The target is an archaeal NAD(P)H dehydrogenase (quinone), or possibly one domain of it.

Target sequence: MVDKKILITYASSTGSTEKLAQIIAEGIKKVDGVSFEMKRAKDIRPDDVASANGYAFGSHSASEYMDGEIKNLFEGLSSVKEKMSGKPVLLFTTGQGKQAAALASMEKLVAVFNPGWIKPGLAVKGMPGESDKANAIEMGEKLADAVKKTQKPTYIVA

Starting minibinder: SPRLILIYWDIETEKYVLRINDAPPVLIKPPGPDTEAKLAAVDKVRGLLTDEEYAMLRQAVKENQ

In silico complex, binder last:
């Protein structure tokens, strides 16, 4: 029995995004046969992304945009683009009023990887409250359920 | 010129997706839920592939299961 793995990665400067990631992980833990690894975006290598079966990508809001660290991660993933195709992706942001716009900015960049969207994404104002925690746990569980059913993409160049 | 040929499972539509370079994607309803559904999907789109591409894609699917 081979466990499927979720990569949780984020760019955070205030701790709210990291906390949200931890709560998503609580949801993932409810699903047998799925594990996760949590890393900051700056520590991610393309091979980490290629080997994962699904993703949670998170950022604090930089005005109406994603943080530069997560943007740099996405720009560095061109070499593994095909290996990401079809894999489940949950997006999450935190912010002080612009978190929904930041989420939308991430959606645009991630779309080029042909993700299997896990919707809705999570856009949380400030530190997660009780309803935010319940939603994040639910979406972590939904991400893990989808990852259990994922298939590796296949490509050739001929 | 070489072509990039990609097939993957789309969780939203519950279909396989074939992409050849930047051409519009092709959605492929699998014949069933079994472990060979991906090979069957490749077979459904064999007319879009050269003989070499078809053989290579089938082999790649088998090797990456």

All structures and binding effects described here are computed, and none has been measured.

## Variant 1: L4G

L4, in the binder's first strand, rests against target E82 and Y155. Swapping it for glycine brings a large predicted loss, and the binder can no longer be placed reliably on the target. Glycine probably costs both the leucine's packing and some of the strand's stiffness.

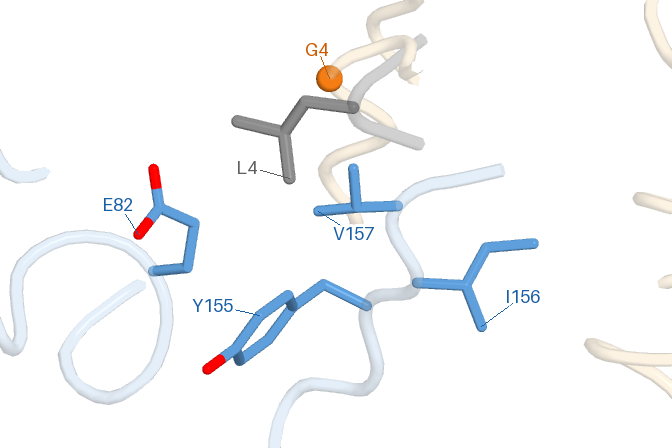
L4G laid onto the earlier pose, with the old side chain in gray, the new residue in orange and target E82, Y155, I156 and V157 in blue. Only one of the repeated predictions is pictured each time, with dashes for its possible hydrogen bonds; the discussion ignores those that don't recur across predictions.

## Variant 2: D34N

Binder D34 lies in a loop and has no lasting contact with the target. With asparagine there, computed binding goes up, and this variant becomes the running best. N34 hydrogen-bonds to target Q151 through its backbone, so any contribution from the neutral side chain is probably indirect.

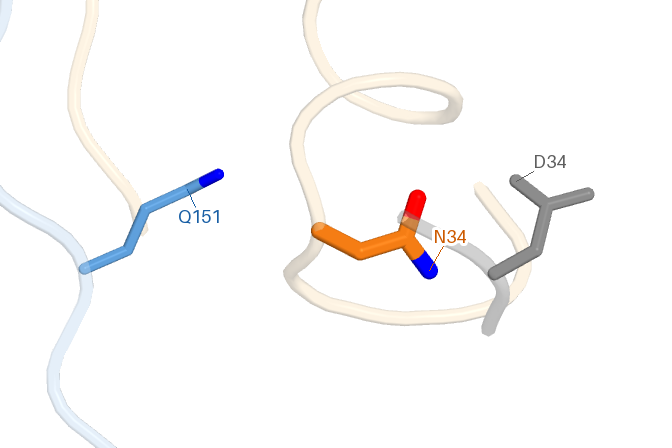
D34N beside target Q151, with the old binder laid onto the new pose.

## Variant 3: K15L

K15, in the binder's second strand, makes no consistent contact with the target. The leucine variant ranks worse and is set aside. L15 does not engage the target either, so the contacts leave this result unexplained.

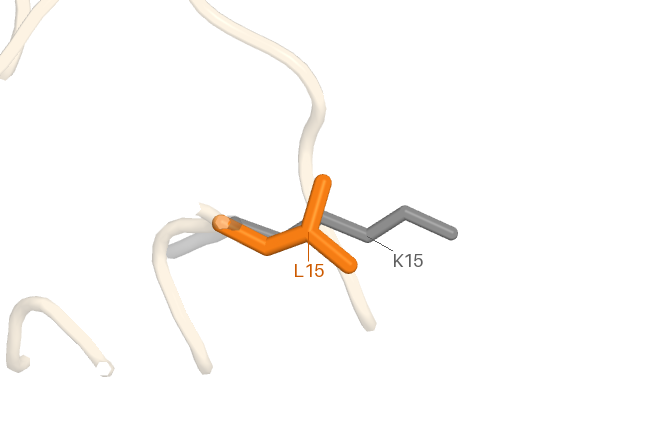
K15L, with no target residue near enough to draw.

## Variant 4: I7T

I7, in the binder's first strand, lies against target T154 and shares a backbone hydrogen bond with it. Threonine is expected to hurt badly. T7 keeps both interactions, and the backbone of binder P33 gains a bond to target Q151. However, binder E12 and Y16 stop packing against target W117 and Q151, respectively, and binder R19 loses its bond to target N114. The nonpolar isoleucine may help hold the binder in the shape those contacts require.

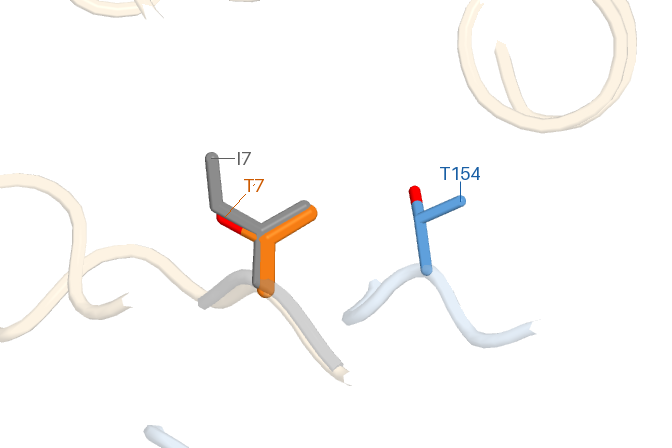
I7T next to target T154.

## Variant 5: R3K

Early in the same strand, binder R3 pairs backbone to backbone with target A158. Lysine sends computed binding sharply down. The backbone bond survives, but binder P2 no longer rests on A158. The strand's end may shift, although one lost contact hardly accounts for so large an effect.

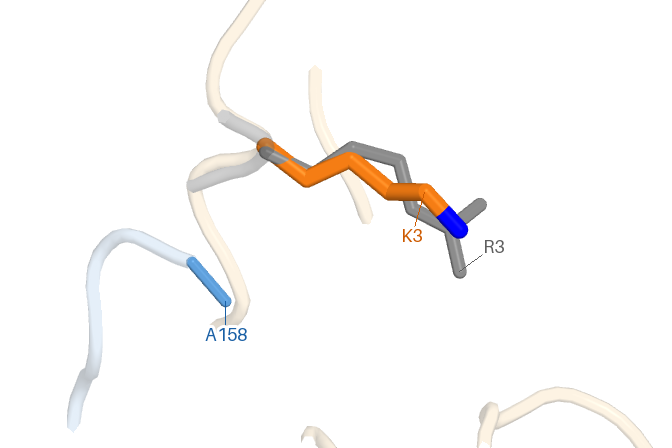
R3K next to target A158.

## Variant 6: Y8I+K38R

Y8, in the binder's first strand, nestles among target S85, G86, N114 and P153. K38, in its first helix, touches target Q151 and hydrogen-bonds to T154 and the K152 backbone. Together, the swaps are predicted to weaken binding greatly. No dependable bound arrangement emerges. Losing the broad aromatic ring is a plausible cause, but the two swaps cannot be judged separately.

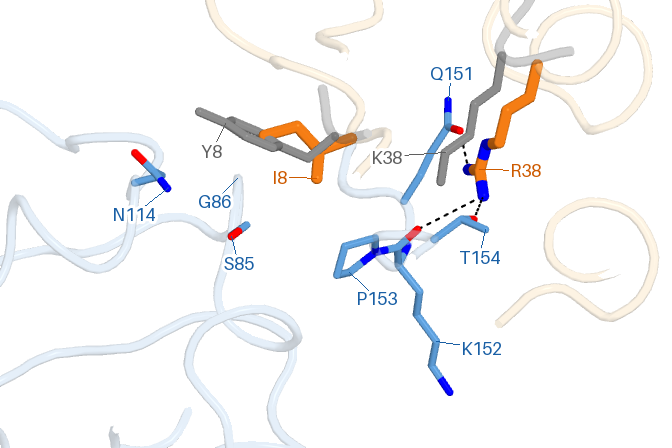
Y8I+K38R among target S85, G86, N114 and Q151 through T154.

## Variant 7: I11V+K38M

Binder loop residue I11 touches target G116, while binder K38 reaches target Q151, K152 and T154. The pair gives a predicted gain, and both swaps join the running best.

V11 forms a backbone-to-backbone bond with target G86 and fits against P88, G116 and A146. M38 gives up the lysine's hydrogen bonds but stays against target Q151, which binder P33 now also touches. Binder E12 adds contact with target G116 and a bond to the W117 backbone. The smaller valine may let its loop settle closer, though either swap could be responsible.

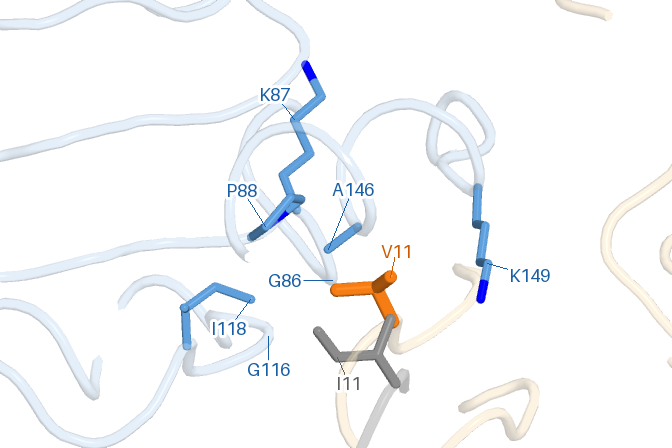
I11V with nearby target residues including G86, P88, G116 and A146.

## Variant 8: Y16F

Y16, in the binder's second strand, leans on target Q151 and hydrogen-bonds to it. Phenylalanine ranks far worse. F16 has no persistent target contact, binder V11 loses its bond to target G86 and its contact with A146, and binder E12 loses its bond to target W117. Only a hydroxyl has been removed, which suggests that its bond also steadies the neighboring loop.

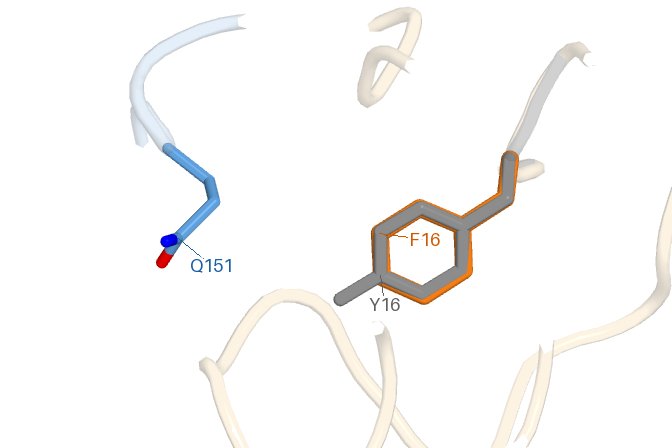
Y16F beside target Q151.

## Variant 9: N34H

Binder N34 meets target Q151 through a backbone hydrogen bond. Histidine is predicted to weaken binding, so asparagine stays. H34 makes the same bond, and the contacts offer no explanation; the bulkier ring may simply suit the loop less well.

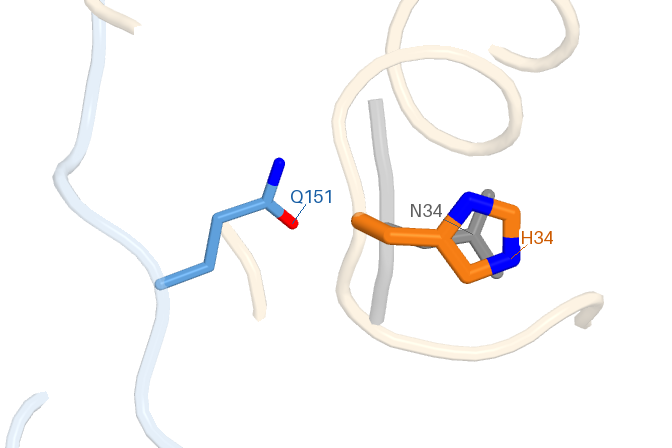
N34H beside target Q151.

## Variant 10: I7Q+A60V

Binder I7 pairs with the backbone of target T154, and A60, in the binder's second helix, only grazes target T154, Y155 and I156. Computed binding drops steeply, leaving no trustworthy placement of the binder. A polar residue at position 7 may be the problem, as I7T suggests, but crowding by the larger valine could also contribute.

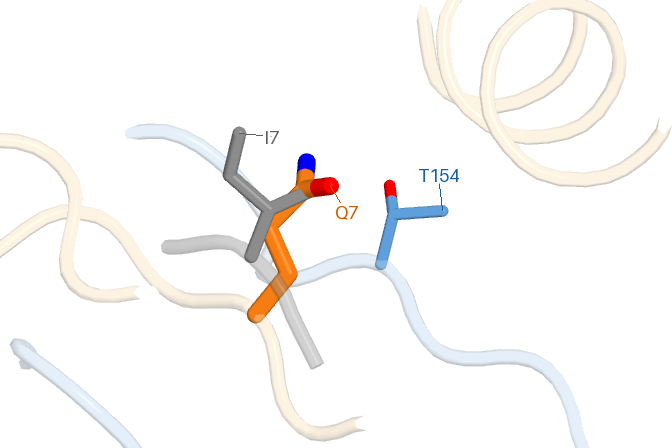
I7Q near target T154, with the variant laid onto the earlier pose.

## Variant 11: N64L

N64, in the binder's second helix, sits against target K152 and hydrogen-bonds to T154 and the P153 backbone. Leucine produces a large predicted loss, and the bound arrangement becomes uncertain. It is similar in size to asparagine but lacks the amide, so those hydrogen bonds probably matter.

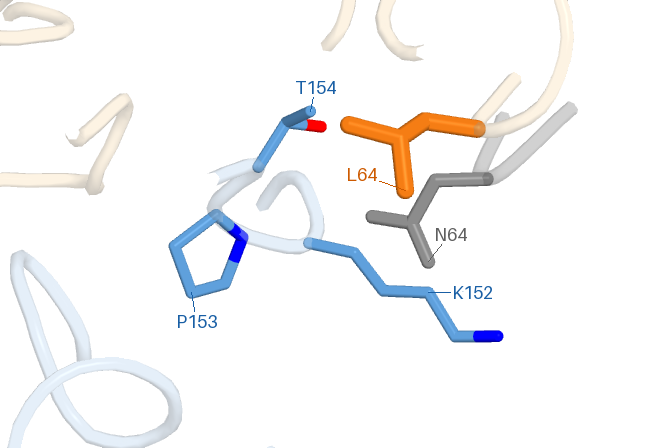
N64L laid onto the earlier pose, near target K152, P153 and T154.

## Variant 12: P30G

Binder P30 occupies a loop with no regular target contact. Glycine is expected to help, and the swap enters the running best. G30 makes no steady contact either. Added flexibility might ease the loop leading to binder P33 and N34, but the contacts do not establish that.

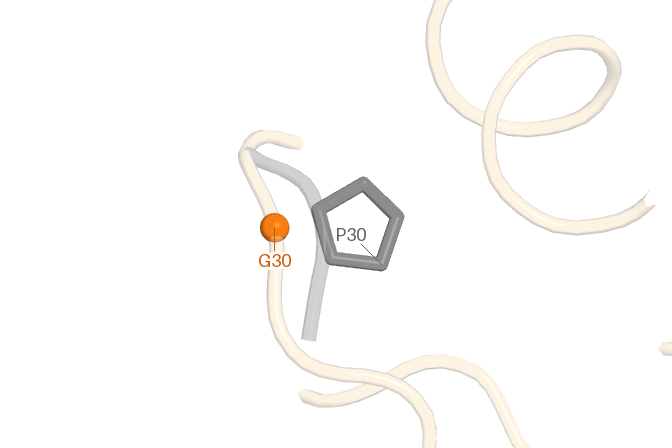
P30G, with no target residue close enough to show.

## Variant 13: Q65T

The binder's C-terminal Q65 touches target Q151 and hydrogen-bonds to it and to the K152 backbone. Threonine leaves computed binding about level and is not kept. T65 loses all of these contacts, which suggests that bonds from this potentially mobile chain end contribute little.

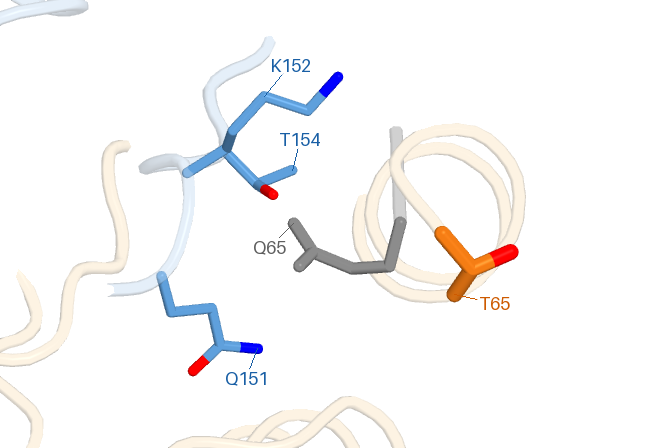
Q65T near target Q151, K152 and T154.

## Variant 14: L6V

L6, in the binder's first strand, contacts target E82, S85 and Y155. The valine variant ranks about the same, and leucine stays. V6 no longer reaches S85, and binder Y8 loses contact with target N114. The remaining packing against E82 and Y155 appears sufficient.

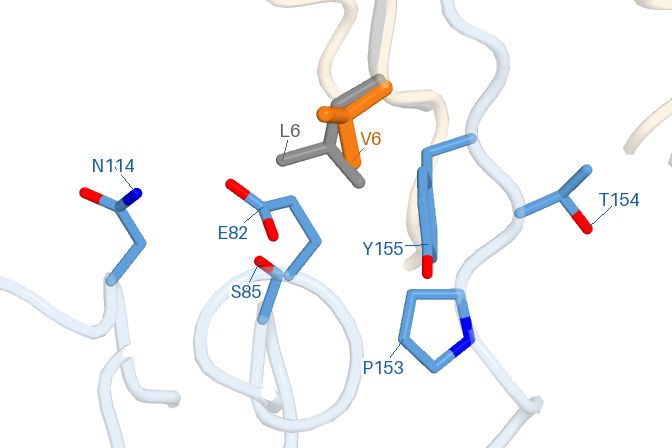
L6V with target residues including E82, S85, N114 and Y155.

## Variant 15: N34D

This swap returns binder N34, whose backbone bonds to target Q151, to the starting aspartate. Predicted binding is essentially unchanged, and the running best keeps N34. D34 now makes the same backbone bond, while binder E12 gains a salt bridge to target K119. Asparagine's earlier advantage may therefore depend on the surrounding sequence, which has since changed.

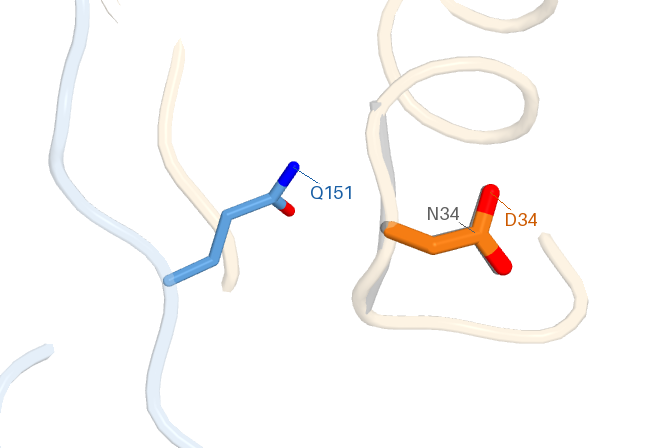
N34D beside target Q151.

## Variant 16: W9V

W9, in the binder's first strand, only brushes target S85, G86, K149 and Q151. Valine is expected to hurt severely. V9 still skims G86 and Q151, and binder E14 gains a salt bridge to target K149. However, binder V11 loses its bond to target G86, and binder E12 loses its contact with target G116 and its bond to W117. The large tryptophan probably props up this loop.

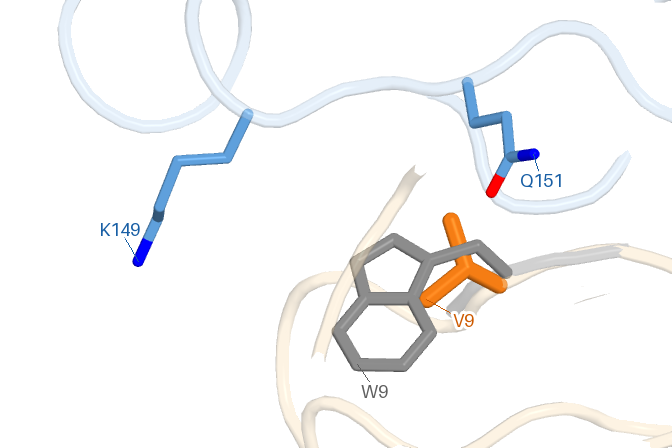
W9V near target K149 and Q151.

## Variant 17: E12M

Binder loop residue E12 lies against target G116 and W117 and hydrogen-bonds to the W117 backbone. Computed binding goes down with methionine. M12 touches target G116, W117 and I118 but lacks the bond, while binder V11 trades contact with target G116 for K149. The extra nonpolar contact apparently does not make up for the glutamate's hydrogen bond.

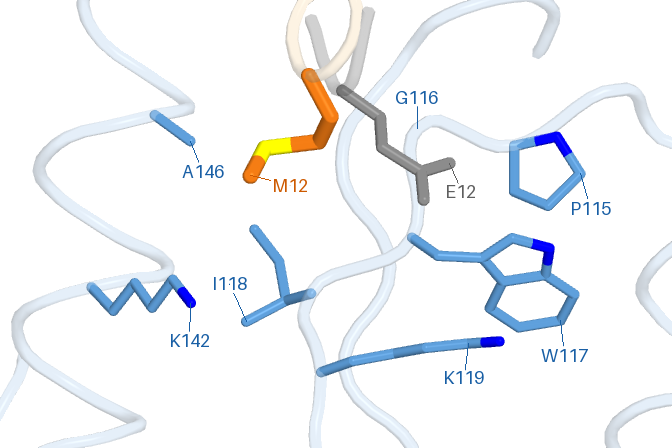
E12M with target residues including G116, W117 and I118.

## The final design

The overall best is variant 12, which carries I11V+P30G+D34N+K38M. It ranks far better than the starting design, and its interface is predicted with confidence.

Final sequence: SPRLILIYWDVETEKYVLRINDAPPVLIKGPGPNTEAMLAAVDKVRGLLTDEEYAMLRQAVKENQ

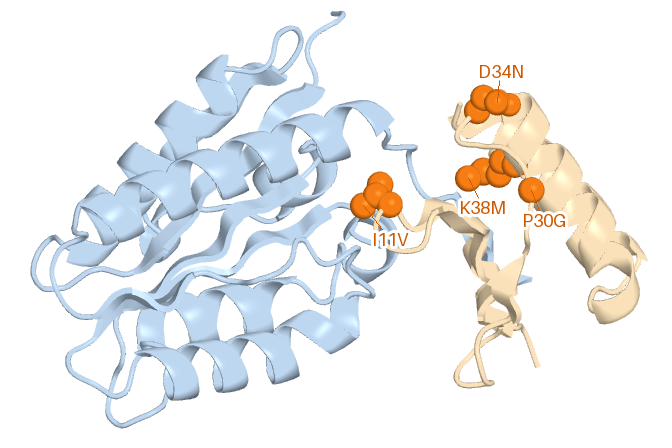
The whole final complex, with the target in pale blue, the binder in pale orange and side chains that differ from the start as orange spheres.

## What this target wants

The predictions favor a binder strand that pairs with the target's C-terminal strand, with binder R3, I5 and I7 making backbone bonds to target A158, I156 and T154. Side chains still matter here: arginine is preferred to lysine at binder position 3, leucine to glycine at 4, and isoleucine to threonine at 7, while 6 accepts leucine or valine. Binder M56, L57 and V61 add nonpolar cover over the target strand. Binder Y8 seems worth keeping, though it is changed only in a pair.

Around target Q151 through T154, the predictions favor the hydrogen-bonding side chains of binder Y16 and N64. Near target G86 and W117, they favor a binder loop with glutamate at 12 and bulky W9 just before it. Binder V11 and M38 are favored together, and glycine is preferred to proline at 30. Position 34 accepts asparagine or aspartate in the final design, and Q65 appears replaceable.

The predictions argue against removing the binder's polar groups at 12, 16 or 64, shrinking L4 or W9, making I7 polar, or placing leucine at 15 or histidine at 34.